Scientist: The site on this HTH-type transcriptional regulator mixes charged side chains and small hydroxyls with little exposed hydrocarbon. How can an antibody Fv compete with water for such a surface?

The target sequence: MIDKDIFRKRFDKAIAESGLSQREIARRLGVSPSTITGWLHGRTNVATDQITQISEVLHKDPAWFFTSDSKNDDVIKKLSDNQLTLAMSVDPDITDEQLQQAINYVRFMKEQEDRKNDTNGKN

The starting Fv: VH: QVQLVESGGGVVQPGRSLRLSCAASGFSIRNNEMHWVRQAPGKGLEWVAIIGRGANEKYYADSVKGRFTISRDNSKNTLHLQMNSLRAEDTAIYYCAREAQIDGTDLDTDAMDVWGQGTTVTVSS VL: QSVLTQPPSVSEAPRQRVTISCSGSSSNIGNSDVNWYQQFPGKAPKLLIYYNNQRPSGVSDRFSGSKSGTSASLAISGLQSEDEAYYYCAADDSITGTIVFGGGTKLTVL

Modelled complex:
């Protein structure tokens, strides 16, 4: 589960930078303004395909919504659907160090898959 | 006490104009999205228009688009509806309403939590 | 006529439970939250339920709301004569960017 506070803060920032109102963003996304409130207030989760649409409306790369460091905004790159799914599955209370460990583990798992998939389900 | 009071209704001929006003007290309208909703005699509620917190964010029902203009004056704490080219089907009680926010936030709900008592507009030959 | 479909009237005996249905489509109820309003004759509407099932301060817990798919329901338990009113559902329409209402339901307490 993605840390809703990280996404919420980035979403708030993107809305402010866009100059668009919550209602205008809702119209462009094909959702109600109350849906956006639910995302910002944490009542509901944003689906992966909605993040792509939000990114297009707010002129951000999807990865931009999952970084807590504004000085890295310029290096955010496009994410595949699998990368977005992984990012959204991470615990909301994760620290930066725990996030980096999770990233390293995912890289390790990919390397092991490339070497014939002989470990499974162990961290 | 939070209150909305509409004024400016009356009897007019088709093709004429009216300007409705809605005076707010007990809260500042600058912090809320504001609506107009109408009710024809013996009929249900029909949403008419919304103005966002920025005065340039205005949306209208198709039945009034191009004829009605919603506006606000935050310094006077008033909401307005300019109704041009009035038609018989515009005959209704017109309510102003405040959109509710989540407590302690500026997040909108699409729900109207405070309503005025309405002002009557009659368009007849 | 109205975009959201409600029964024109419902009735039930005092202290019983009644439900009022509200049927819409994927562009409104299916894609937004449902609000309910109570209106007594000659009076302005009053917000009764928002976000499908939330009650504003001052609204009795005898009123409850629910939503499933493209339909919503208002339930009123422990009916009292003071509940006789018109009840309207409302939702945002994501295609038109407008708010749509049901036609209203007259509740009679027998």
């Amino acid at each position: 589960m993605i840390d809703k506070d990280i996404f919420r803060k980035r979403f708030d920032k993107a809305i402010a930078e866009s100059g668009l109102s919550q209602r205008e963003i809702a119209r462009r996304l094909g959702v109600s303004p109350s849906t956006i409130t639910g995302w910002l207030h944490g009542r509901t989760n944003v689906a992966t395909d909605q993040i792509t649409q939000i990114s297009e409306v707010l002129h951000k790369d999807p990865a931009w919504f999952f970084t807590s460091d504004s000085k890295n905004d310029d290096v955010i790159k496009k994410l595949s659907d699998n990368q977005l799914t992984l990012a959204m599955s991470v615990d909301p209370d994760i620290t930066d160090e725990q996030l980096q460990q999770a990233i390293n583990y995912v890289r390790f798992m990919k390397e092991q898959e490339d070497r014939k998939n002989d470990t499974n389900g162990k961290n | 006490q939070v209150q909305l009071v509409e004024s400016g209704g009356g009897v007019v001929q088709p093709g004429r104009s009216l300007r409705l006003s809605c005076a707010a007290s007990g809260f500042s309208i600058r912090n809320n999205e504001m609506h107009w909703v109408r009710q024809a005699p013996g009929k249900g509620l029909e949403w008419v228009a919304i103005i966002g917190r920025g005065a340039n964010e205005k949306y209208y029902a198709d039945s009034v688009k191009g004829r009605f203009t919603i506006s606000r004056d935050n310094s006077k704490n008033t909401l307005h509806l300019q109704m041009n080219s009035l038609r018989a089907e515009d005959t209704a009680i017109y309510y102003c309403a405040r959109e509710a926010q989540i407590d302690g936030t500026d997040l909108d709900t699409d729900a109207m939590d405070v309503w005025g008592q309405g002002t009557t507009v009659t368009v007849s030959s | 006529q109205s975009v959201l479909t409600q029964p024109p009237s419902v009735s039930e005996a005092p202290r019983q439970r009644v439900t009022i249905s509200c049927s819409g489509s994927s562009s409104n109820i299916g894609n937004s939250d449902v609000n309910w309003y109570q209106q007594f004759p000659g009076k302005a509407p009053k917000l009764l339920i928002y976000y499908n099932n939330q009650r504003p301060s001052g609204v009795s817990d005898r009123f409850s709301g629910s939503k499933s798919g493209t339909s919503a329901s208002l339930a009123i338990s422990g009916l009292q004569s003071e509940d006789e009113a018109y009840y309207y559902c409302a939702a945002d329409d994501s295609i038109t960017g407008t708010i749509v209402f049901g036609g209203g339901t007259k509740l009679t307490v027998l």

Colleague: Structures and outcomes here are computed, not measured, with each effect reflecting how a model rates the interface. Numbering is sequential along each chain. Binder residues carry HC or LC, for heavy or light chain, and the rest are the target's. Each variant is compared with the reference, the best design so far.

Scientist: What about LC serine 32 to threonine with LC aspartate 33 to tryptophan?

Colleague: LC Ser32 grazes the target's Ser32, and LC Asp33 hydrogen-bonds to Ser34. The variant ranks worse. Its placement is uncertain, but tryptophan may be too bulky for this polar spot.

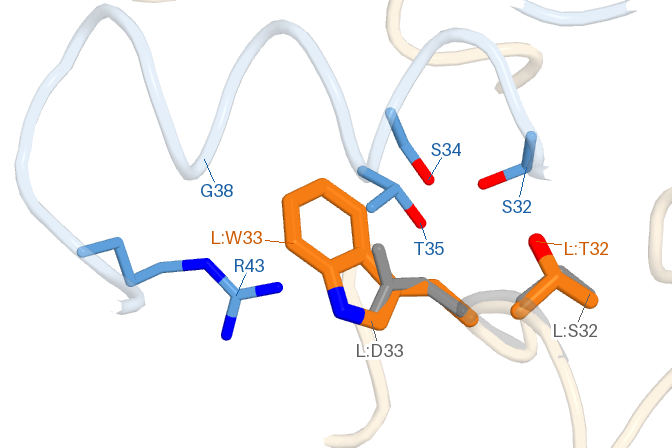
LC serine 32 to threonine and aspartate 33 to tryptophan, overlaid near target Ser32 and Ser34, with old side chains gray, new ones orange and target residues blue. In every panel, a dashed line is a polar contact in that particular model; the text goes by what most predictions agree on, which may be fewer bonds.

Scientist: And LC serine 94 to valine with LC glycine 97 to phenylalanine?

Colleague: The serine rests against Gly30 and Val31, while the glycine hardly reaches Arg27. Predicted binding is improved, making this the reference. Valine meets Val31 and Ser32, and phenylalanine lies against Arg27. Added nonpolar contact probably outweighs a lost hydrogen bond from LC Asn31.

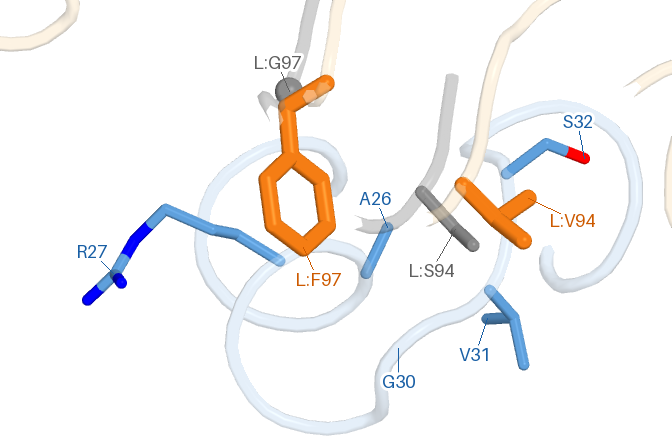
LC serine 94 to valine and glycine 97 to phenylalanine beside target Arg27 and Val31.

Scientist: In HC, aspartate 108 to glycine, threonine 109 to tyrosine and aspartate 110 to phenylalanine?

Colleague: HC Asp108 makes backbone hydrogen bonds with Gln22 and Thr37, and HC Thr109 brushes Ser34. HC Asp110 pairs with Arg23, touches Pro33 and hydrogen-bonds to Ser34. Predicted affinity decreases sharply. No reliable pose emerges, though phenylalanine cannot supply aspartate's polar interactions.

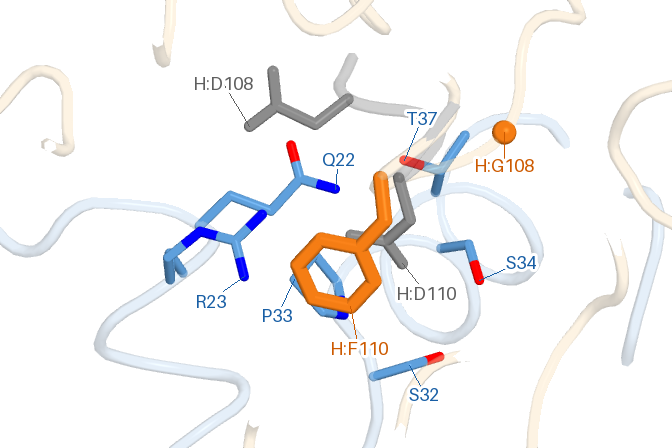
HC aspartate 108 to glycine and aspartate 110 to phenylalanine, overlaid near target Gln22, Arg23 and Ser34.

Scientist: What of HC glutamate 57 to lysine, aspartate 108 to tyrosine and aspartate 110 to arginine?

Colleague: The glutamate hydrogen-bonds to Ser21 but sits near the like-charged Glu24; the aspartates hold the contacts just described. This is expected to be a much weaker binder. The pose is unresolved, but added positive charge plausibly repels Arg23.

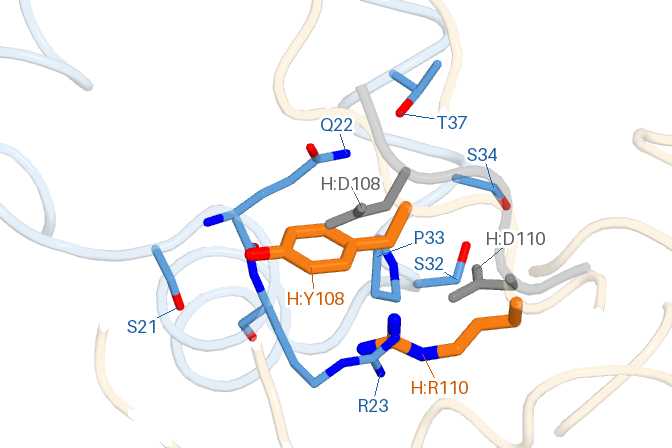
HC aspartate 108 to tyrosine and aspartate 110 to arginine, overlaid near target Gln22 and Arg23.

Scientist: HC glutamate 33 to arginine, HC aspartate 110 to asparagine and LC aspartate 92 to glycine?

Colleague: Both HC acids form salt bridges with Arg23, and LC Asp92 touches Ser32. The variant ranks far worse, without a dependable pose. Arg23 loses two partners and may face another arginine.

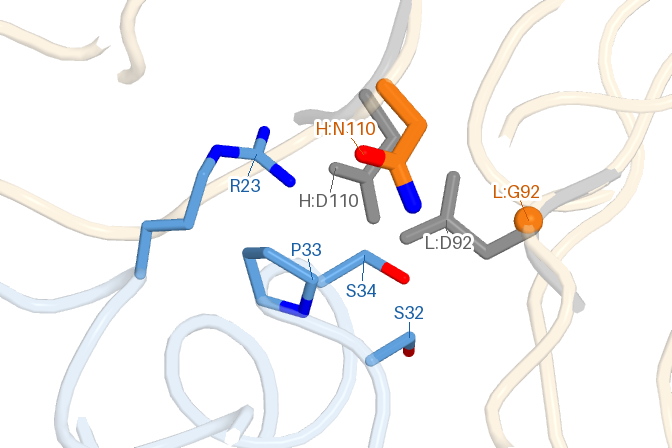
HC aspartate 110 to asparagine and LC aspartate 92 to glycine, overlaid near target Arg23 and Ser32.

Scientist: Suppose HC glutamate 33 to arginine comes with LC phenylalanine 97 to lysine?

Colleague: They contact Arg23 and Arg27, respectively. Predicted affinity is much lower. The model cannot place this variant confidently, and either new cation could repel its neighboring arginine.

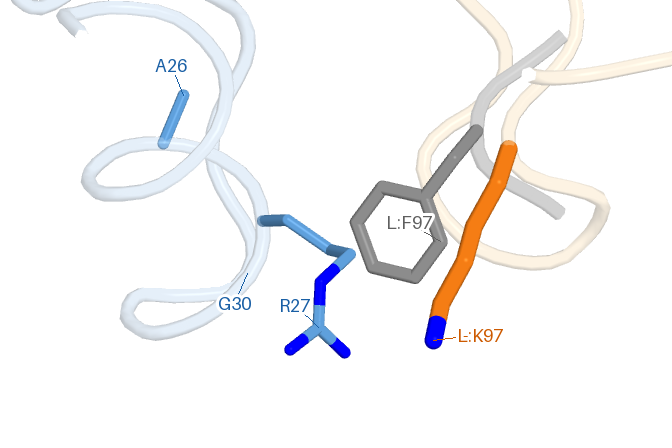
LC phenylalanine 97 to lysine, overlaid near target Arg27.

Scientist: How about HC aspartate 108 to glutamate with LC aspartate 92 to tyrosine?

Colleague: The first bonds to Gln22 and Thr37 through backbone, and the second leans on Ser32. Predicted affinity increases, so both mutations join the reference. Glutamate keeps those bonds, while tyrosine also reaches Pro33. Aromatic rings suit proline, which may contribute.

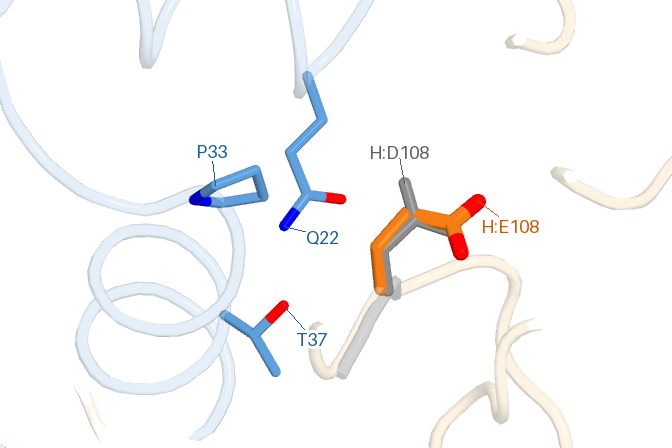
HC aspartate 108 to glutamate beside target Gln22, Pro33 and Thr37.

Scientist: HC glutamate 33 to glutamine, HC aspartate 110 to isoleucine and LC tyrosine 51 to aspartate?

Colleague: The acids pair with Arg23, and the tyrosine touches Ser34, Thr37 and Arg43. Predicted binding is greatly reduced. Glutamine makes no lasting contact, and isoleucine touches Pro33 and Ser34 without hydrogen bonds. New salt bridges, LC Asp51 to Arg43 and HC Glu108 to Arg23, apparently cannot compensate.

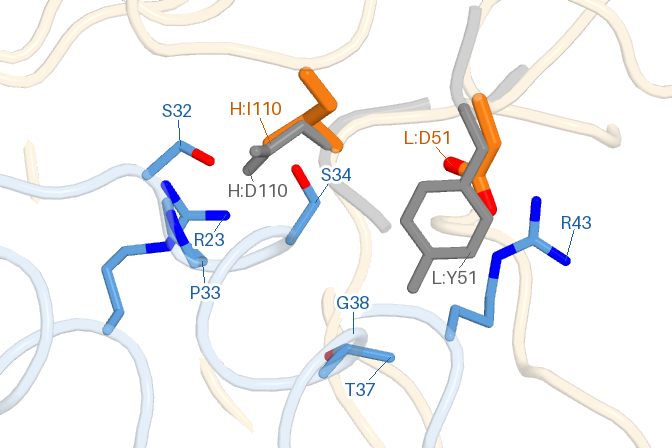
HC aspartate 110 to isoleucine and LC tyrosine 51 to aspartate near target Arg23, Ser34 and Arg43.

Scientist: And HC isoleucine 29 to phenylalanine, threonine 105 to serine and threonine 109 to serine?

Colleague: Only HC Thr109 reaches the target, skimming Ser34. The variant ranks better and becomes the reference. Phenylalanine stays off the target, and the serines just graze His41 and Ser34, so direct contacts explain little. The effect may be indirect: HC Asp110 now hydrogen-bonds to Ser32 and no longer pairs with Arg23.

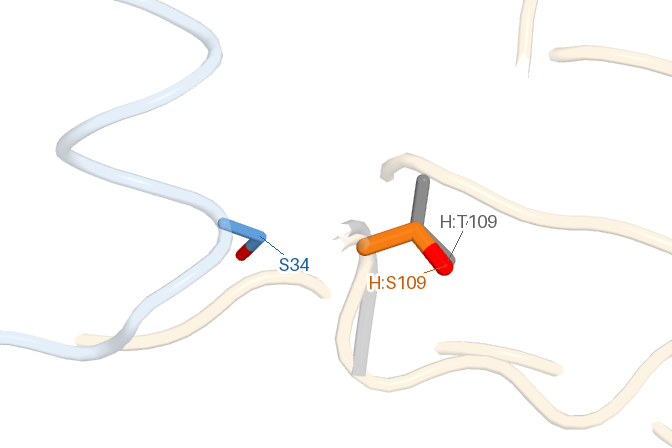
HC threonine 109 to serine beside target Ser34.

Scientist: What happens with HC tyrosine 59 to glutamate and aspartate 110 to histidine?

Colleague: The tyrosine lies against Arg23 and Arg27, and the aspartate bonds to Ser32 and Ser34. Predicted affinity falls steeply. Glutamate finds no stable partner, histidine retains only the hydrogen bond to Ser34's backbone, and HC Glu99 loses its Arg23 salt bridge. Negative charge alone seems no substitute for the ring.

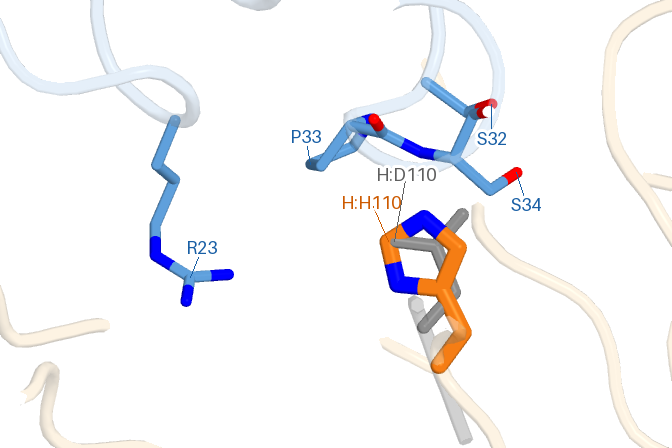
HC aspartate 110 to histidine near target Arg23, Ser32 and Ser34.

Scientist: HC serine 28 to threonine with HC glutamate 108 to aspartate?

Colleague: The serine has no steady contact; the glutamate touches Gln22 and Pro33 and keeps its backbone bonds. This one ranks worse. HC Asp108 and HC Asp110 both gain salt bridges to Arg23, but the latter releases Ser32, which may matter more.

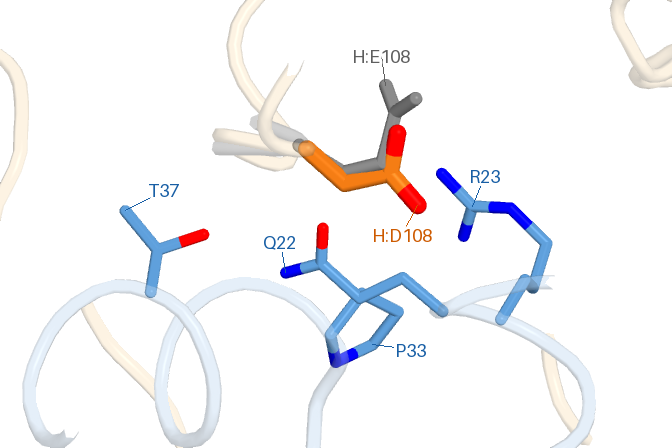
HC glutamate 108 to aspartate near target Gln22, Arg23 and Thr37.

Scientist: And HC glutamate 99 to aspartate with LC aspartate 33 to histidine?

Colleague: The glutamate pairs with Arg23, while the aspartate bonds to Ser34 and now pairs with Arg43. Predicted affinity is lower. HC Asp99 keeps its bridge and histidine still bonds to Ser34, but the Arg43 bridge disappears. That may be the cost, along with lost bonds from HC Glu108 to Gln22 and HC Asp110 to Ser32.

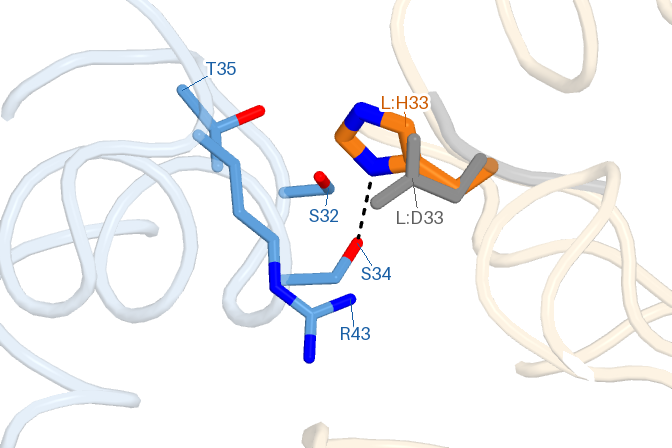
LC aspartate 33 to histidine near target Ser34, Thr35 and Arg43.

Scientist: HC glutamate 33 to lysine and LC tyrosine 51 to lysine?

Colleague: The glutamate engages Arg23, and the tyrosine rests on Arg43. A far weaker binder is expected. With no trustworthy pose, repulsion between lysines and arginines is only an inference.

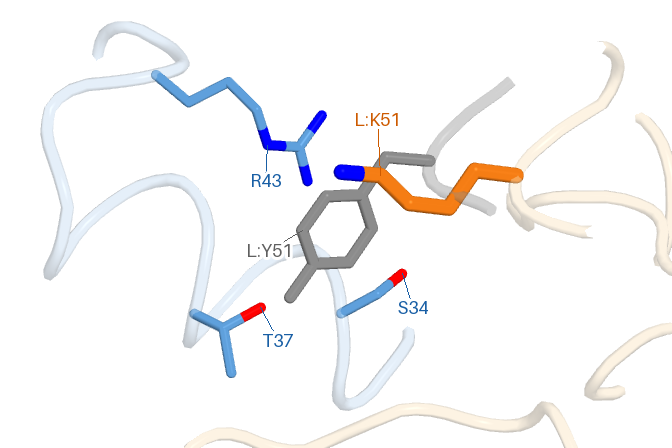
LC tyrosine 51 to lysine, overlaid near target Arg43.

Scientist: What about HC isoleucine 102 to alanine with HC aspartate 110 to methionine?

Colleague: The isoleucine barely reaches His41, and the aspartate bonds to Ser32 and Ser34. Predicted binding is strongly reduced. Alanine loses contact, and methionine touches Arg23 and Pro33 without hydrogen bonding. HC Leu107 also leaves Thr37, Leu40 and His41, suggesting that the loop shifts.

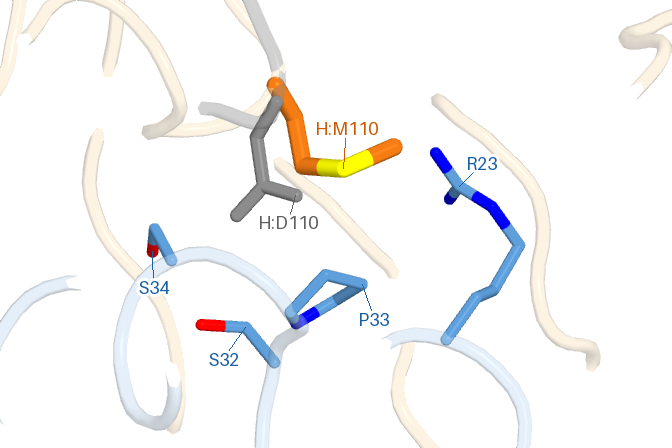
HC aspartate 110 to methionine near target Arg23, Pro33 and Ser34.

Scientist: HC tyrosine 59 to isoleucine, LC aspartate 33 to threonine and LC tyrosine 92 to lysine?

Colleague: The HC tyrosine covers Arg23 and Arg27, the aspartate binds Ser34 and Arg43, and the LC tyrosine covers Ser32 and Pro33. The variant ranks much worse. Isoleucine loses contact, threonine keeps Ser34 but not Arg43, and lysine gives up Pro33. Any of these could contribute.

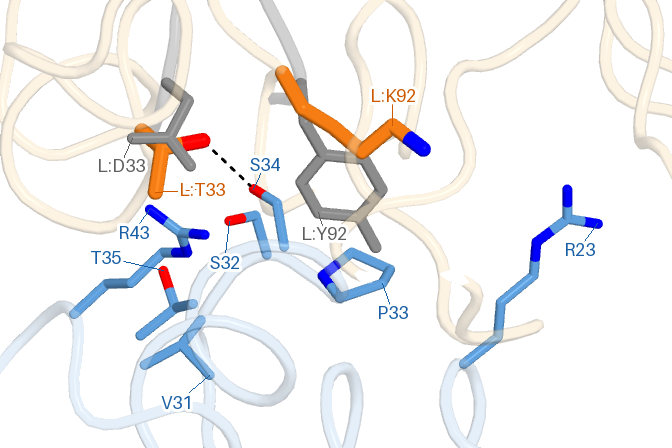
LC aspartate 33 to threonine and tyrosine 92 to lysine near target Pro33, Ser34 and Arg43.

Scientist: And HC tyrosine 59 to leucine with LC tyrosine 51 to valine?

Colleague: The HC ring meets Arg23 and Arg27, and the LC ring meets Arg43. Predicted affinity is far lower. Valine still touches Arg43, but leucine only brushes Arg23. Flat rings probably cover arginine better than branched chains do.

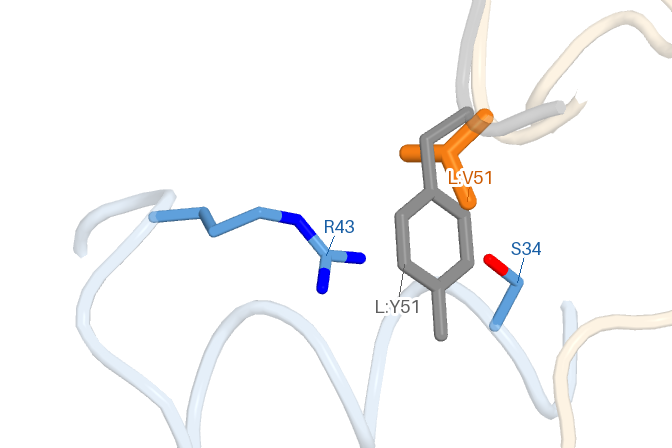
LC tyrosine 51 to valine near target Ser34 and Arg43, with the old binder overlaid on the new pose.

Scientist: Which design comes out best?

Colleague: The one carrying HC Phe29, Ser105, Glu108 and Ser109 with LC Tyr92, Val94 and Phe97. It ranks far better than the start, with a confidently predicted interface.

Its sequence: VH: QVQLVESGGGVVQPGRSLRLSCAASGFSFRNNEMHWVRQAPGKGLEWVAIIGRGANEKYYADSVKGRFTISRDNSKNTLHLQMNSLRAEDTAIYYCAREAQIDGSDLESDAMDVWGQGTTVTVSS VL: QSVLTQPPSVSEAPRQRVTISCSGSSSNIGNSDVNWYQQFPGKAPKLLIYYNNQRPSGVSDRFSGSKSGTSASLAISGLQSEDEAYYYCAAYDVITFTIVFGGGTKLTVL

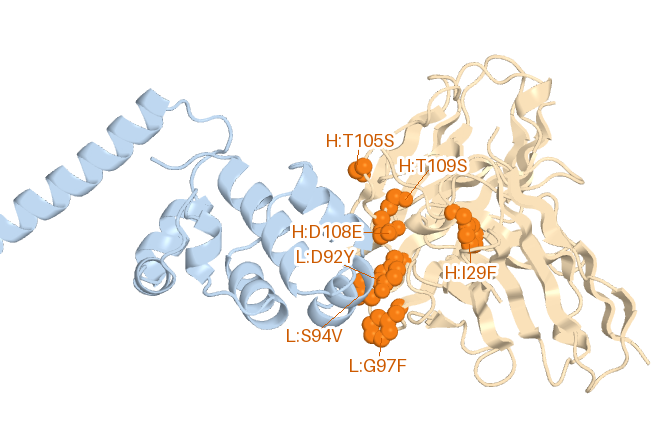
The final complex, with the target pale blue, the binder pale orange and mutated side chains as orange spheres.

Scientist: So what does this target want?

Colleague: The predictions favor acids at HC 33 and 99 for Arg23, and aspartates at HC 110 for Ser32 and Ser34 and LC 33 for Ser34 and Arg43. They favor rings at HC 59, LC 97 and LC 51 against the arginines, and at LC 92 against Pro33. LC Val94 and HC Leu107 supply nonpolar contact, while HC Glu108 holds Gln22 and Thr37. Mutations come in groups, so individual roles remain inferred. The changes to avoid appear to be placing cations near the arginines, replacing HC Asp110 or HC Tyr59, and trading existing contacts for extra salt bridges.